Biochemist: The target is invasion protein IalB, with this sequence: MTRLLMLSTLLALAPAAVADDDFSGAWVASLCPPGVQRESGQCANFVLELHQQDDRLCGAHLFSTAGAERIDEGAAPSISGEISNGVVNAIAISGRAPIRVRAEIRKSGATLQWLRQDNPRGDYLLPPSARLTKARKKTLFAPLFEQELKAACSSVFAMAAEAAARQKAQQAAPDTSGRTGTPPEPPTR

The starting minibinder is: FDVLRYIRDFLREQGLRELSREERPAERGNTYFVLTVDDDGDRYRVQFFVYRVGDDVDITVLLLE

Predicted starting complex, target first:
């Protein structure tokens, strides 16, 4: 008589985020009018400098119009988001006006796909869509701004980790309040 | 604030050689500079966006390949 013992394999829960979808880097798109080549210097440019830690994204953006007459420069940071199922659900904060724009960012091979998810009213310059390629340089921003962004993103990640740890501690703590030892009165029925 | 000195110092610190410089107008009376640089045989452009807010000057730099 063979009893099949179900071996309960304790599946160790994998980390919440997988680093194989590394979004970190400096990413650039040239947005050219029809018939205009990138080498002409007459294209708009969209830049994302992104830092990823676990399932979180933090970064900065810059958009410049063709000829660079207008820009939308984000603060450090101006990009924040969470990664779920290989998709970043991001918020970008315009530097032209206090406008929050929702976007999705996806990896597609060696490129990023930016797709704006809303179109709030206001004077912001964040494109409806873009395909960004990774820059050869680690940053397309000046060294002082890069240092500021890295520090700001490190602070964002540290605060998120502290909040998560506090939440886990609260969920793991047994109910210590209201345990007086007075049983509830039994039902009369 | 000395924008031309800032640009010169930036190029020196980054090891970049200036090949050309163009000053262009920007919105609201601001300006920007577009430089073509040589970085050890690699040629690209560096843009300096110069914004004046009262007595303050904010400079944003973008390197374009």
């Amino acid at each position: 008589m063979t009893r099949l013992l179900m071996l309960s394999t304790l599946l160790a829960l994998a980390p919440a985020a997988v680093a194989d979808d590394d979004f970190s880097g400096a990413w650039v798109a040239s947005l050219c009018p029809p018939g205009v080549q990138r080498e002409s210097g007459q294209c708009a440019n969209f830049v994302l400098e992104l830092h990823q830690q676990d399932d979180r994204l933090c970064g900065a953006h810059l958009f410049s119009t063709a000829g660079a007459e207008r820009i939308d420069e984000g603060a450090a940071p101006s990009i924040s988001g969470e990664i779920s199922n290989g998709v970043v659900n991001a918020i970008a904060i315009s530097g032209r006006a206090p406008i929050r724009v929702r976007a999705e960012i996806r990896k597609s091979g060696a490129t990023l796909q930016w797709l704006r998810q809303d179109n709030p009213r206001g004077d912001y310059l964040l494109p409806p869509s873009a395909r960004l390629t990774k820059a050869r340089k680690k940053t397309l921003f000046a060294p002082l701004f890069e240092q500021e962004l890295k520090a700001a993103c490190s602070s964002v990640f540290a605060m998120a980790a502290e909040a998560a740890a506090r939440q886990k501690a609260q969920q793991a703590a047994p109910d210590t309040s209201g345990r007086t030892g007075t049983p509830p009165e039994p039902p009369t029925r | 604030f000395d924008v031309l000195r800032y640009i010169r110092d930036f190029l020196r610190e980054q090891g970049l050689r200036e090949l050309s410089r163009e000053e262009r107008p920007a919105e609201r009376g601001n300006t920007y500079f577009v430089l073509t640089v040589d970085d050890d045989g690699d040629r690209y452009r560096v843009q300096f966006f110069v914004y004046r807010v009262g007595d303050d000057v904010d400079i944003t730099v973008l390197l374009l390949e």

Every structure and outcome here is a computational prediction, with no binding measurements behind it.

The first candidate changes binder tyrosine 51 to phenylalanine. What happens?

Structural biologist: Tyr51 rests against target Ile71. The candidate is predicted to bind worse, and no reliable pose emerges. Only a hydroxyl is removed, so that group seems to matter, though the starting contacts don't show why.

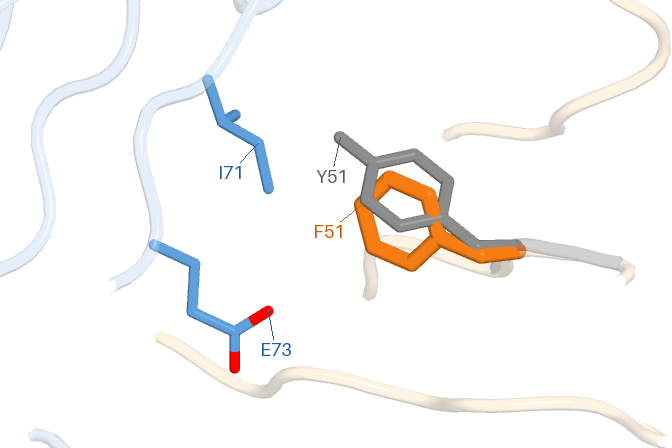
Tyrosine 51 to phenylalanine near target Ile71 and Glu73, with the old side chain gray, the new one orange and target residues blue. The close-ups each come from a single predicted structure, whose polar contacts are dashed; the text counts only contacts that most of the models share.

Biochemist: What about arginine 8 to aspartate with arginine 45 to histidine?

Structural biologist: Arg8, in the binder's helix, has no lasting target contact, while Arg45, on strand 3, grazes target Gly41. Predicted binding is stronger, so this becomes the working design. Asp8 stays out of the interface, but His45 lies against target Glu39 and hydrogen-bonds to its backbone. Binder Arg24 also gains a hydrogen bond to target Gln42. Histidine may fit this spot better, although neither mutation is tested alone.

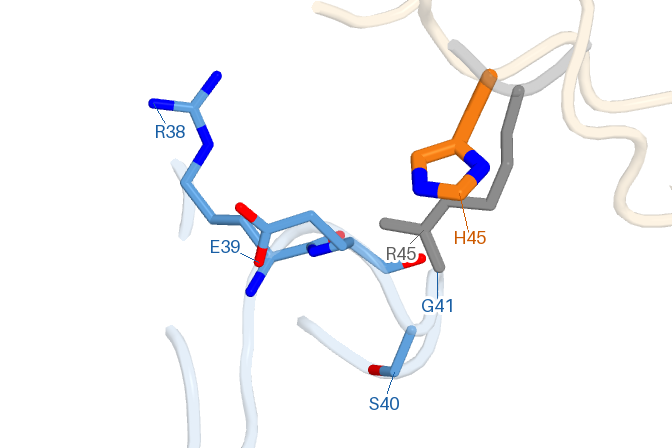
Arginine 45 to histidine, beside target Glu39 and Gly41.

Biochemist: And phenylalanine 10 to tyrosine with tyrosine 44 to glutamate?

Structural biologist: From the helix, Phe10 touches target Ala142 and Pro143; on strand 3, Tyr44 hydrogen-bonds to target Lys137. The calculation strongly disfavors the pair and cannot place the binder with confidence. A hydroxyl at a nonpolar contact, or the loss of the ring at 44, could be responsible.

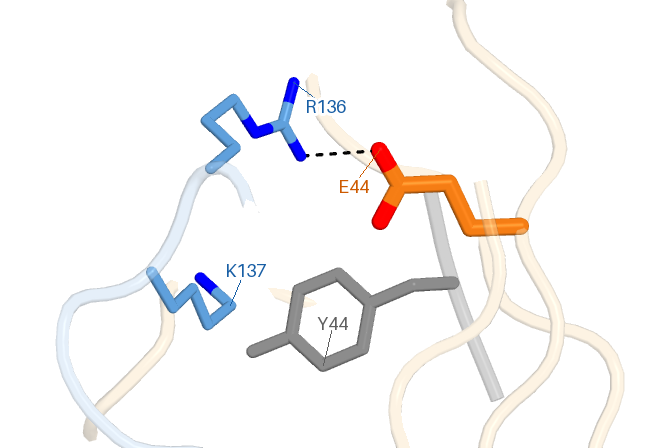
Tyrosine 44 to glutamate, with target Arg136 and Lys137.

Biochemist: How does tyrosine 32 to serine fare?

Structural biologist: Tyr32, on strand 2, leans on the target loop at Gly67 and Ala68. This candidate is predicted to bind far better and becomes the working design. Ser32 hydrogen-bonds to the backbone of target Ala68, while binder His45 and Tyr51 gain hydrogen bonds to the target backbone at Gly41 and Glu69, respectively. A small polar side chain probably lets the binder settle closer against the loop.

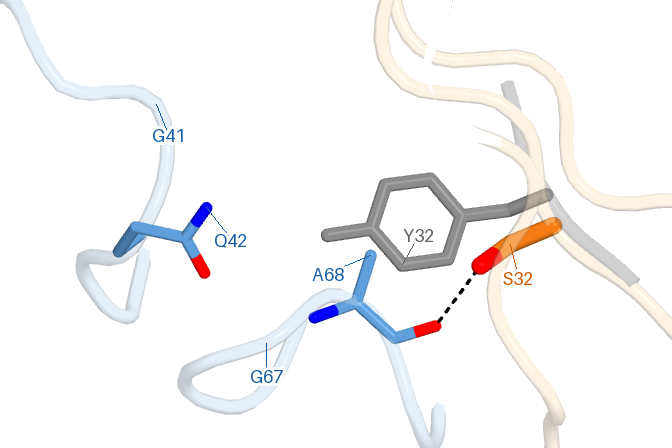
Tyrosine 32 to serine, next to target Gly67 and Ala68.

Biochemist: Suppose we combine aspartate 39 to leucine with histidine 45 to arginine.

Structural biologist: Binder Asp39 forms a salt bridge with target Lys137, and His45 bonds to the backbone of target Glu39 and Gly41. Predicted binding is much weaker. The binder shifts, Leu39 finds no steady partner, and Arg45 keeps only the bond to Glu39. Both polar losses may contribute.

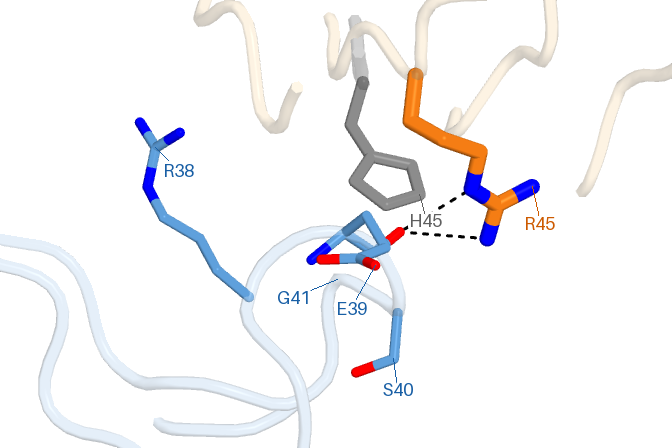
Histidine 45 to arginine, near target Glu39 and Gly41.

Biochemist: What of serine 32 to tyrosine plus valine 61 to tyrosine?

Structural biologist: Ser32 bonds to target Ala68, and Val61, on strand 4, touches target Ala142. The pair is predicted to bind far worse. Tyr61 additionally reaches target Leu140 and Pro143, but the hydrogen bonds to target Ala68 and Gly41 disappear. Restoring bulk at 32 is a likely cause, leaving Tyr61's own effect unclear.

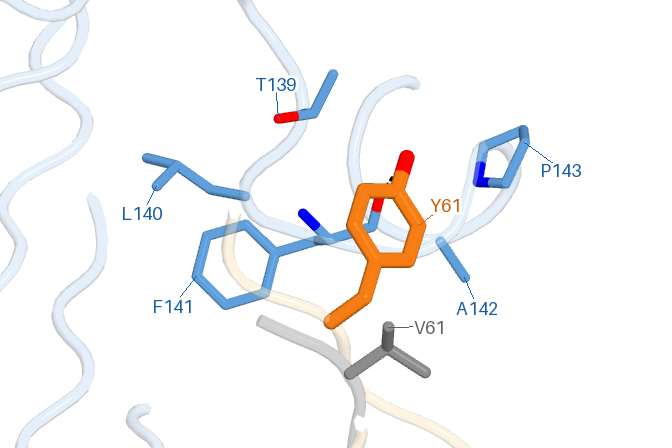
Valine 61 to tyrosine, with target Leu140, Ala142 and Pro143.

Biochemist: And histidine 45 to arginine with threonine 60 to arginine?

Structural biologist: His45 holds the target backbone at Glu39 and Gly41; Thr60, on strand 4, hydrogen-bonds to target Glu73. This is heavily disfavored by the calculation. Arg60 forms a salt bridge with Glu73 and touches target Phe145, but binder positions 24, 32 and 45 lose hydrogen bonds. The new charge pair apparently cannot make up for them.

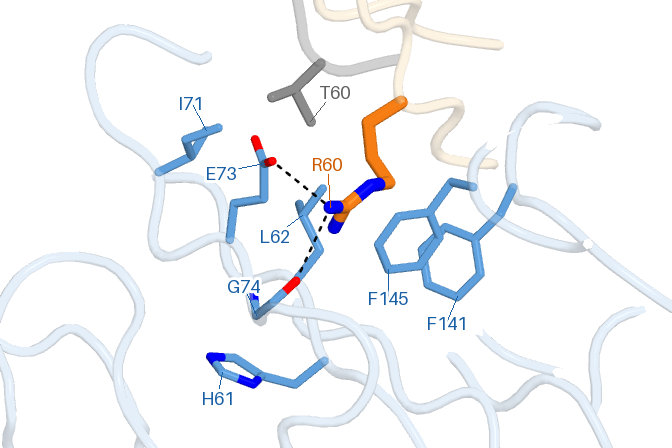
Threonine 60 to arginine, beside target Glu73 and Phe145.

Biochemist: What follows from phenylalanine 10 to valine with phenylalanine 49 to glutamine?

Structural biologist: Phe10 meets target Ala142 and Pro143, while Phe49, on strand 3, covers target Ser64, Ala68 and Ile71. Predicted binding is far weaker. In a shifted pose, Val10 only brushes target Leu140, and Gln49 hydrogen-bonds to Ser64 but leaves Ile71. Losing both rings probably sacrifices too much nonpolar packing.

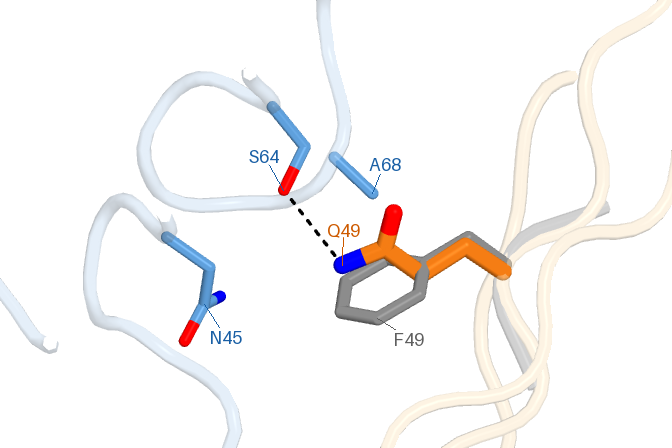
Phenylalanine 49 to glutamine, near target Ser64 and Ala68.

Biochemist: How about tyrosine 51 to proline with glutamate 65 to arginine?

Structural biologist: Tyr51 contacts target Glu69 and Ile71. Glu65, at the binder's C-terminus, hydrogen-bonds with target Arg38, Arg136 and Lys137, also pairing its charge with Arg136. The candidate is predicted to bind much worse. The binder moves, Pro51 loses contact, and Arg65 merely skims target Glu39. Proline may distort strand 3, and arginine likely suits that basic patch poorly.

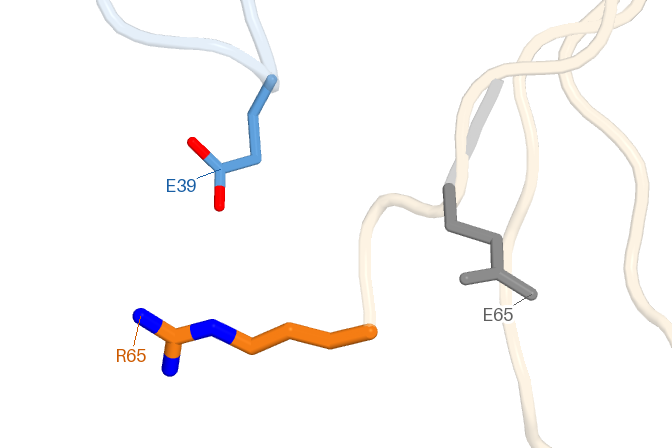
Glutamate 65 to arginine, with target Glu39.

Biochemist: What does threonine 60 to asparagine do?

Structural biologist: Thr60 hydrogen-bonds to target Glu73. Predicted binding is about the same, and the working design keeps threonine. Asn60 touches target Ile71 and Glu73 without that bond, suggesting the bond is replaceable.

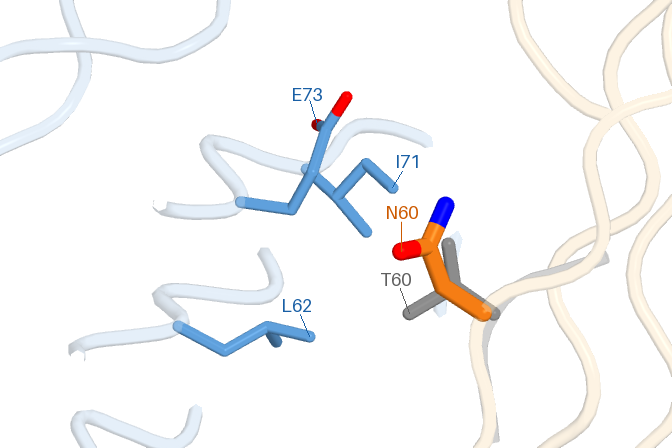
Threonine 60 to asparagine, beside target Ile71 and Glu73.

Biochemist: And phenylalanine 49 to leucine?

Structural biologist: The ring spans target Ser64, Ala68 and Ile71. The calculation strongly disfavors this mutation. Leu49 retains only Ala68, and the binder is displaced. Hydrophobicity alone seems insufficient; this surface probably needs a broad, flat side chain.

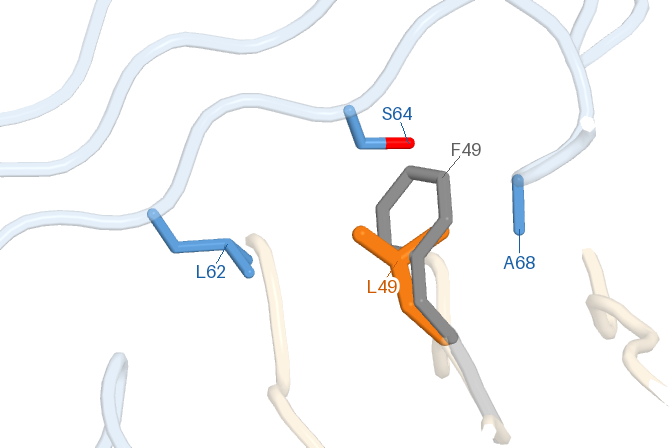
Phenylalanine 49 to leucine, with target Leu62, Ser64 and Ala68.

Biochemist: What about arginine 24 to aspartate with glutamate 65 to glutamine?

Structural biologist: Arg24, on strand 1, hydrogen-bonds to target Gln42 and Gly67, and Glu65 pairs with target Arg136. Predicted binding is much weaker. With no dependable pose, I can't tell whether the charge reversal or the neutralization matters more.

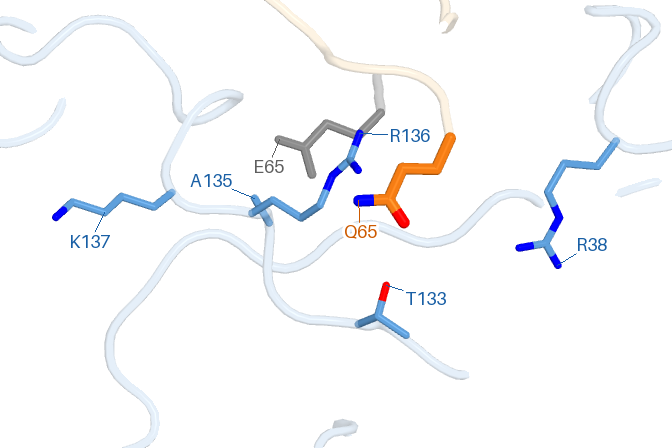
Glutamate 65 to glutamine, near target Arg38, Arg136 and Lys137.

Biochemist: Take glutamate 27 to aspartate with histidine 45 to arginine.

Structural biologist: Glu27, on strand 1, has a backbone-to-backbone hydrogen bond with target Glu69, touches target Arg70 and forms a salt bridge with target Arg96. His45 bonds to target Glu39 and Gly41. This pair is predicted to bind far worse. Asp27 has no stable contact, and Arg45 loses Gly41. Aspartate may be too short, though the two effects aren't separated.

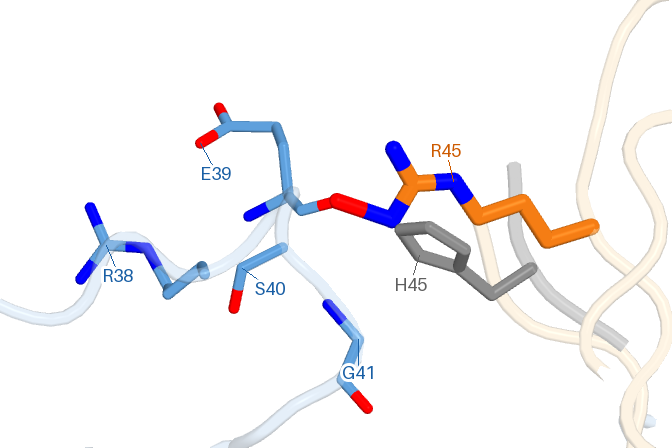
Histidine 45 to arginine, alongside target Arg38 through Gly41.

Biochemist: And leucine 63 to proline with leucine 64 to isoleucine?

Structural biologist: On strand 4, Leu63 shares a backbone hydrogen bond with target Leu140, and Leu64 touches target Asn45. Predicted binding is weaker. Both replacements keep those neighbors, but the hydrogen bond goes, plausibly because proline lacks an amide hydrogen.

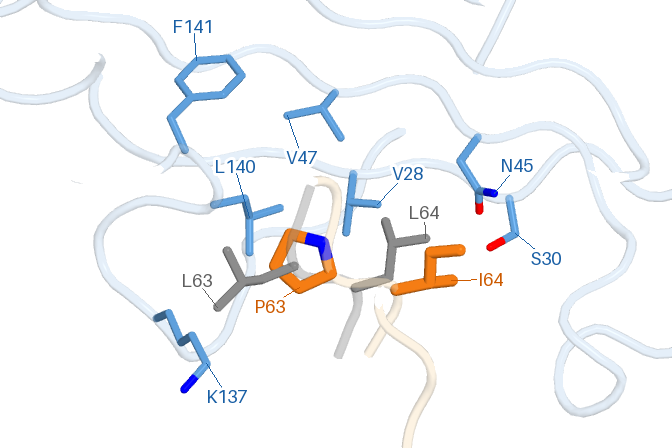
Leucine 63 to proline and leucine 64 to isoleucine, with target Asn45 and Leu140.

Biochemist: How do proline 25 to asparagine and glutamate 27 to histidine fare together?

Structural biologist: Pro25 grazes target Glu69, while Glu27 engages target Glu69, Arg70 and Arg96. They are strongly disfavored by the calculation. Asn25 makes no lasting contact, and His27 simply rests on Glu69. Losing the salt bridge and backbone pairing may explain it.

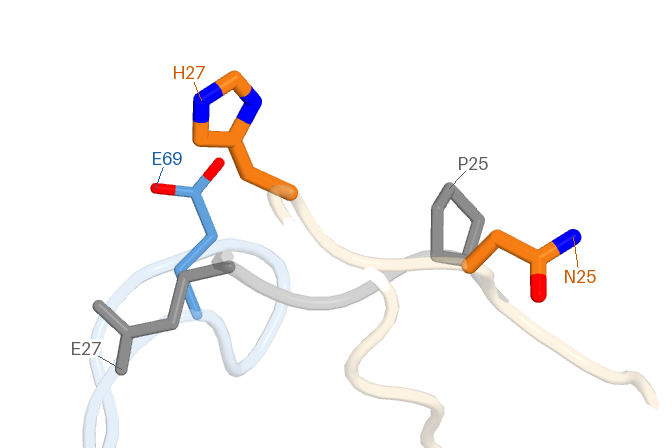
Proline 25 to asparagine and glutamate 27 to histidine, beside target Glu69.

Biochemist: What happens with alanine 26 to histidine?

Structural biologist: Ala26, on strand 1, sits against target Glu69. The candidate is predicted to bind much worse. His26 still touches it, but binder Arg24 and Ser32 lose hydrogen bonds to target Gln42 and Ala68. The extra bulk may disturb the fit along the loop.

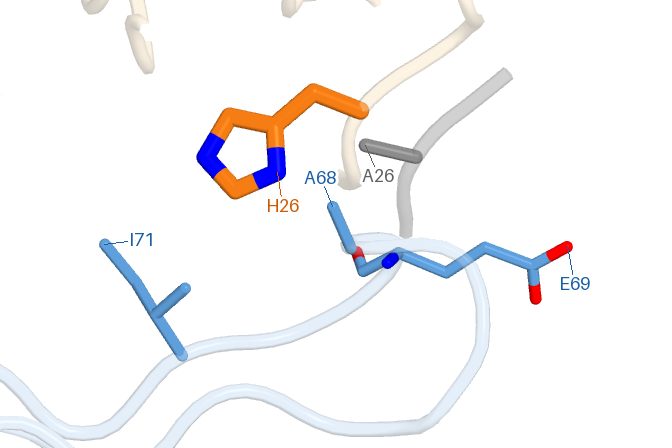
Alanine 26 to histidine, near target Ala68, Glu69 and Ile71.

Biochemist: And glutamate 27 to glutamine?

Structural biologist: Glu27 links to target Glu69, Arg70 and Arg96. Predicted binding is far weaker. Gln27 only leans on Glu69, without the backbone bond or salt bridge. Since the size hardly changes, the negative charge probably helps hold this strand in place.

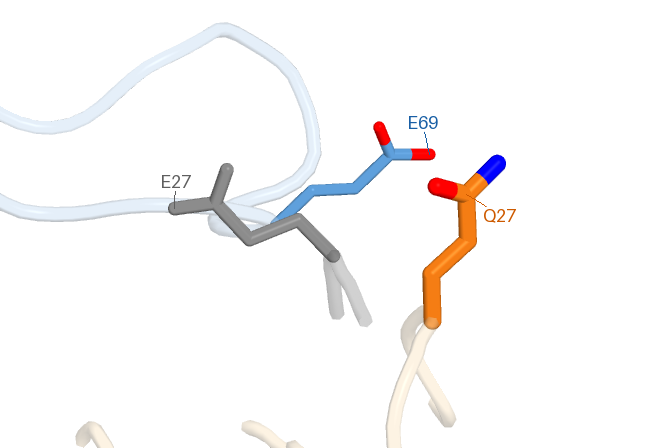
Glutamate 27 to glutamine, with target Glu69.

Biochemist: What about glutamine 47 to glutamate with glutamate 65 to proline?

Structural biologist: Gln47, on strand 3, hydrogen-bonds to target Ser64, and Glu65 engages target Arg38, Arg136 and Lys137. This candidate is predicted to bind better and becomes the working design. Glu47 keeps the Ser64 bond. Pro65 gives up the salt bridge, but retains a backbone bond to Arg38 and nestles against target Lys137 and Leu140. A rigid, nonpolar terminus may help, though either mutation could account for the gain.

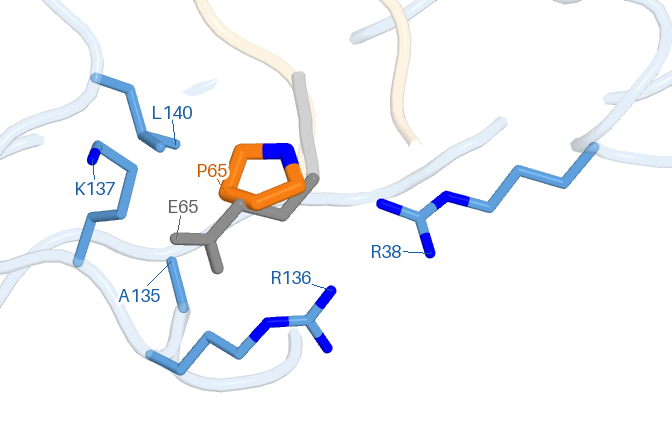
Glutamate 65 to proline, near target Arg38, Lys137 and Leu140.

Biochemist: Which design comes out best overall?

Structural biologist: That one, which is predicted to bind far better than the start. It carries Asp8, Ser32, His45, Glu47 and Pro65: FDVLRYIDDFLREQGLRELSREERPAERGNTSFVLTVDDDGDRYHVEFFVYRVGDDVDITVLLLP

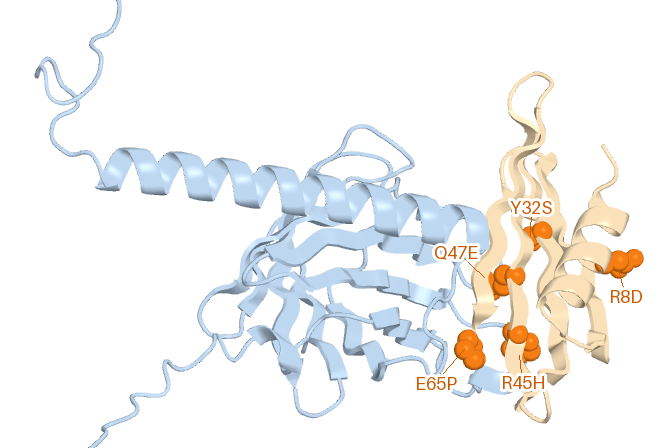
The final complex, with the target pale blue, the binder pale orange and side chains that differ from the start as orange spheres.

Biochemist: So what does this target want from a binder?

Structural biologist: The predictions favor a close fit around the target's Gly67 to Arg70 loop: serine at binder position 32, a small residue at 26, a broad aromatic ring at 49 and tyrosine, with its hydroxyl, at 51. They also favor glutamate at 27, apparently for its charge and its reach to target Arg96.

With less certainty, because the mutations come in pairs, they favor hydrogen bonding from binder Arg24 and His45, an acid at 39 facing target Lys137, and phenylalanine at 10 against target Ala142. Strand 4 offers leucines to the nonpolar surface around target Leu140 and a backbone bond from position 63, while position 60 tolerates asparagine.

They argue against bulk at binder positions 26 and 32, a neutral residue at 27, a smaller one at 49 and, probably, proline within strands 3 and 4, although proline is accepted at the terminus. A new contact seems a poor trade when it costs the hydrogen bonds along the target's loop.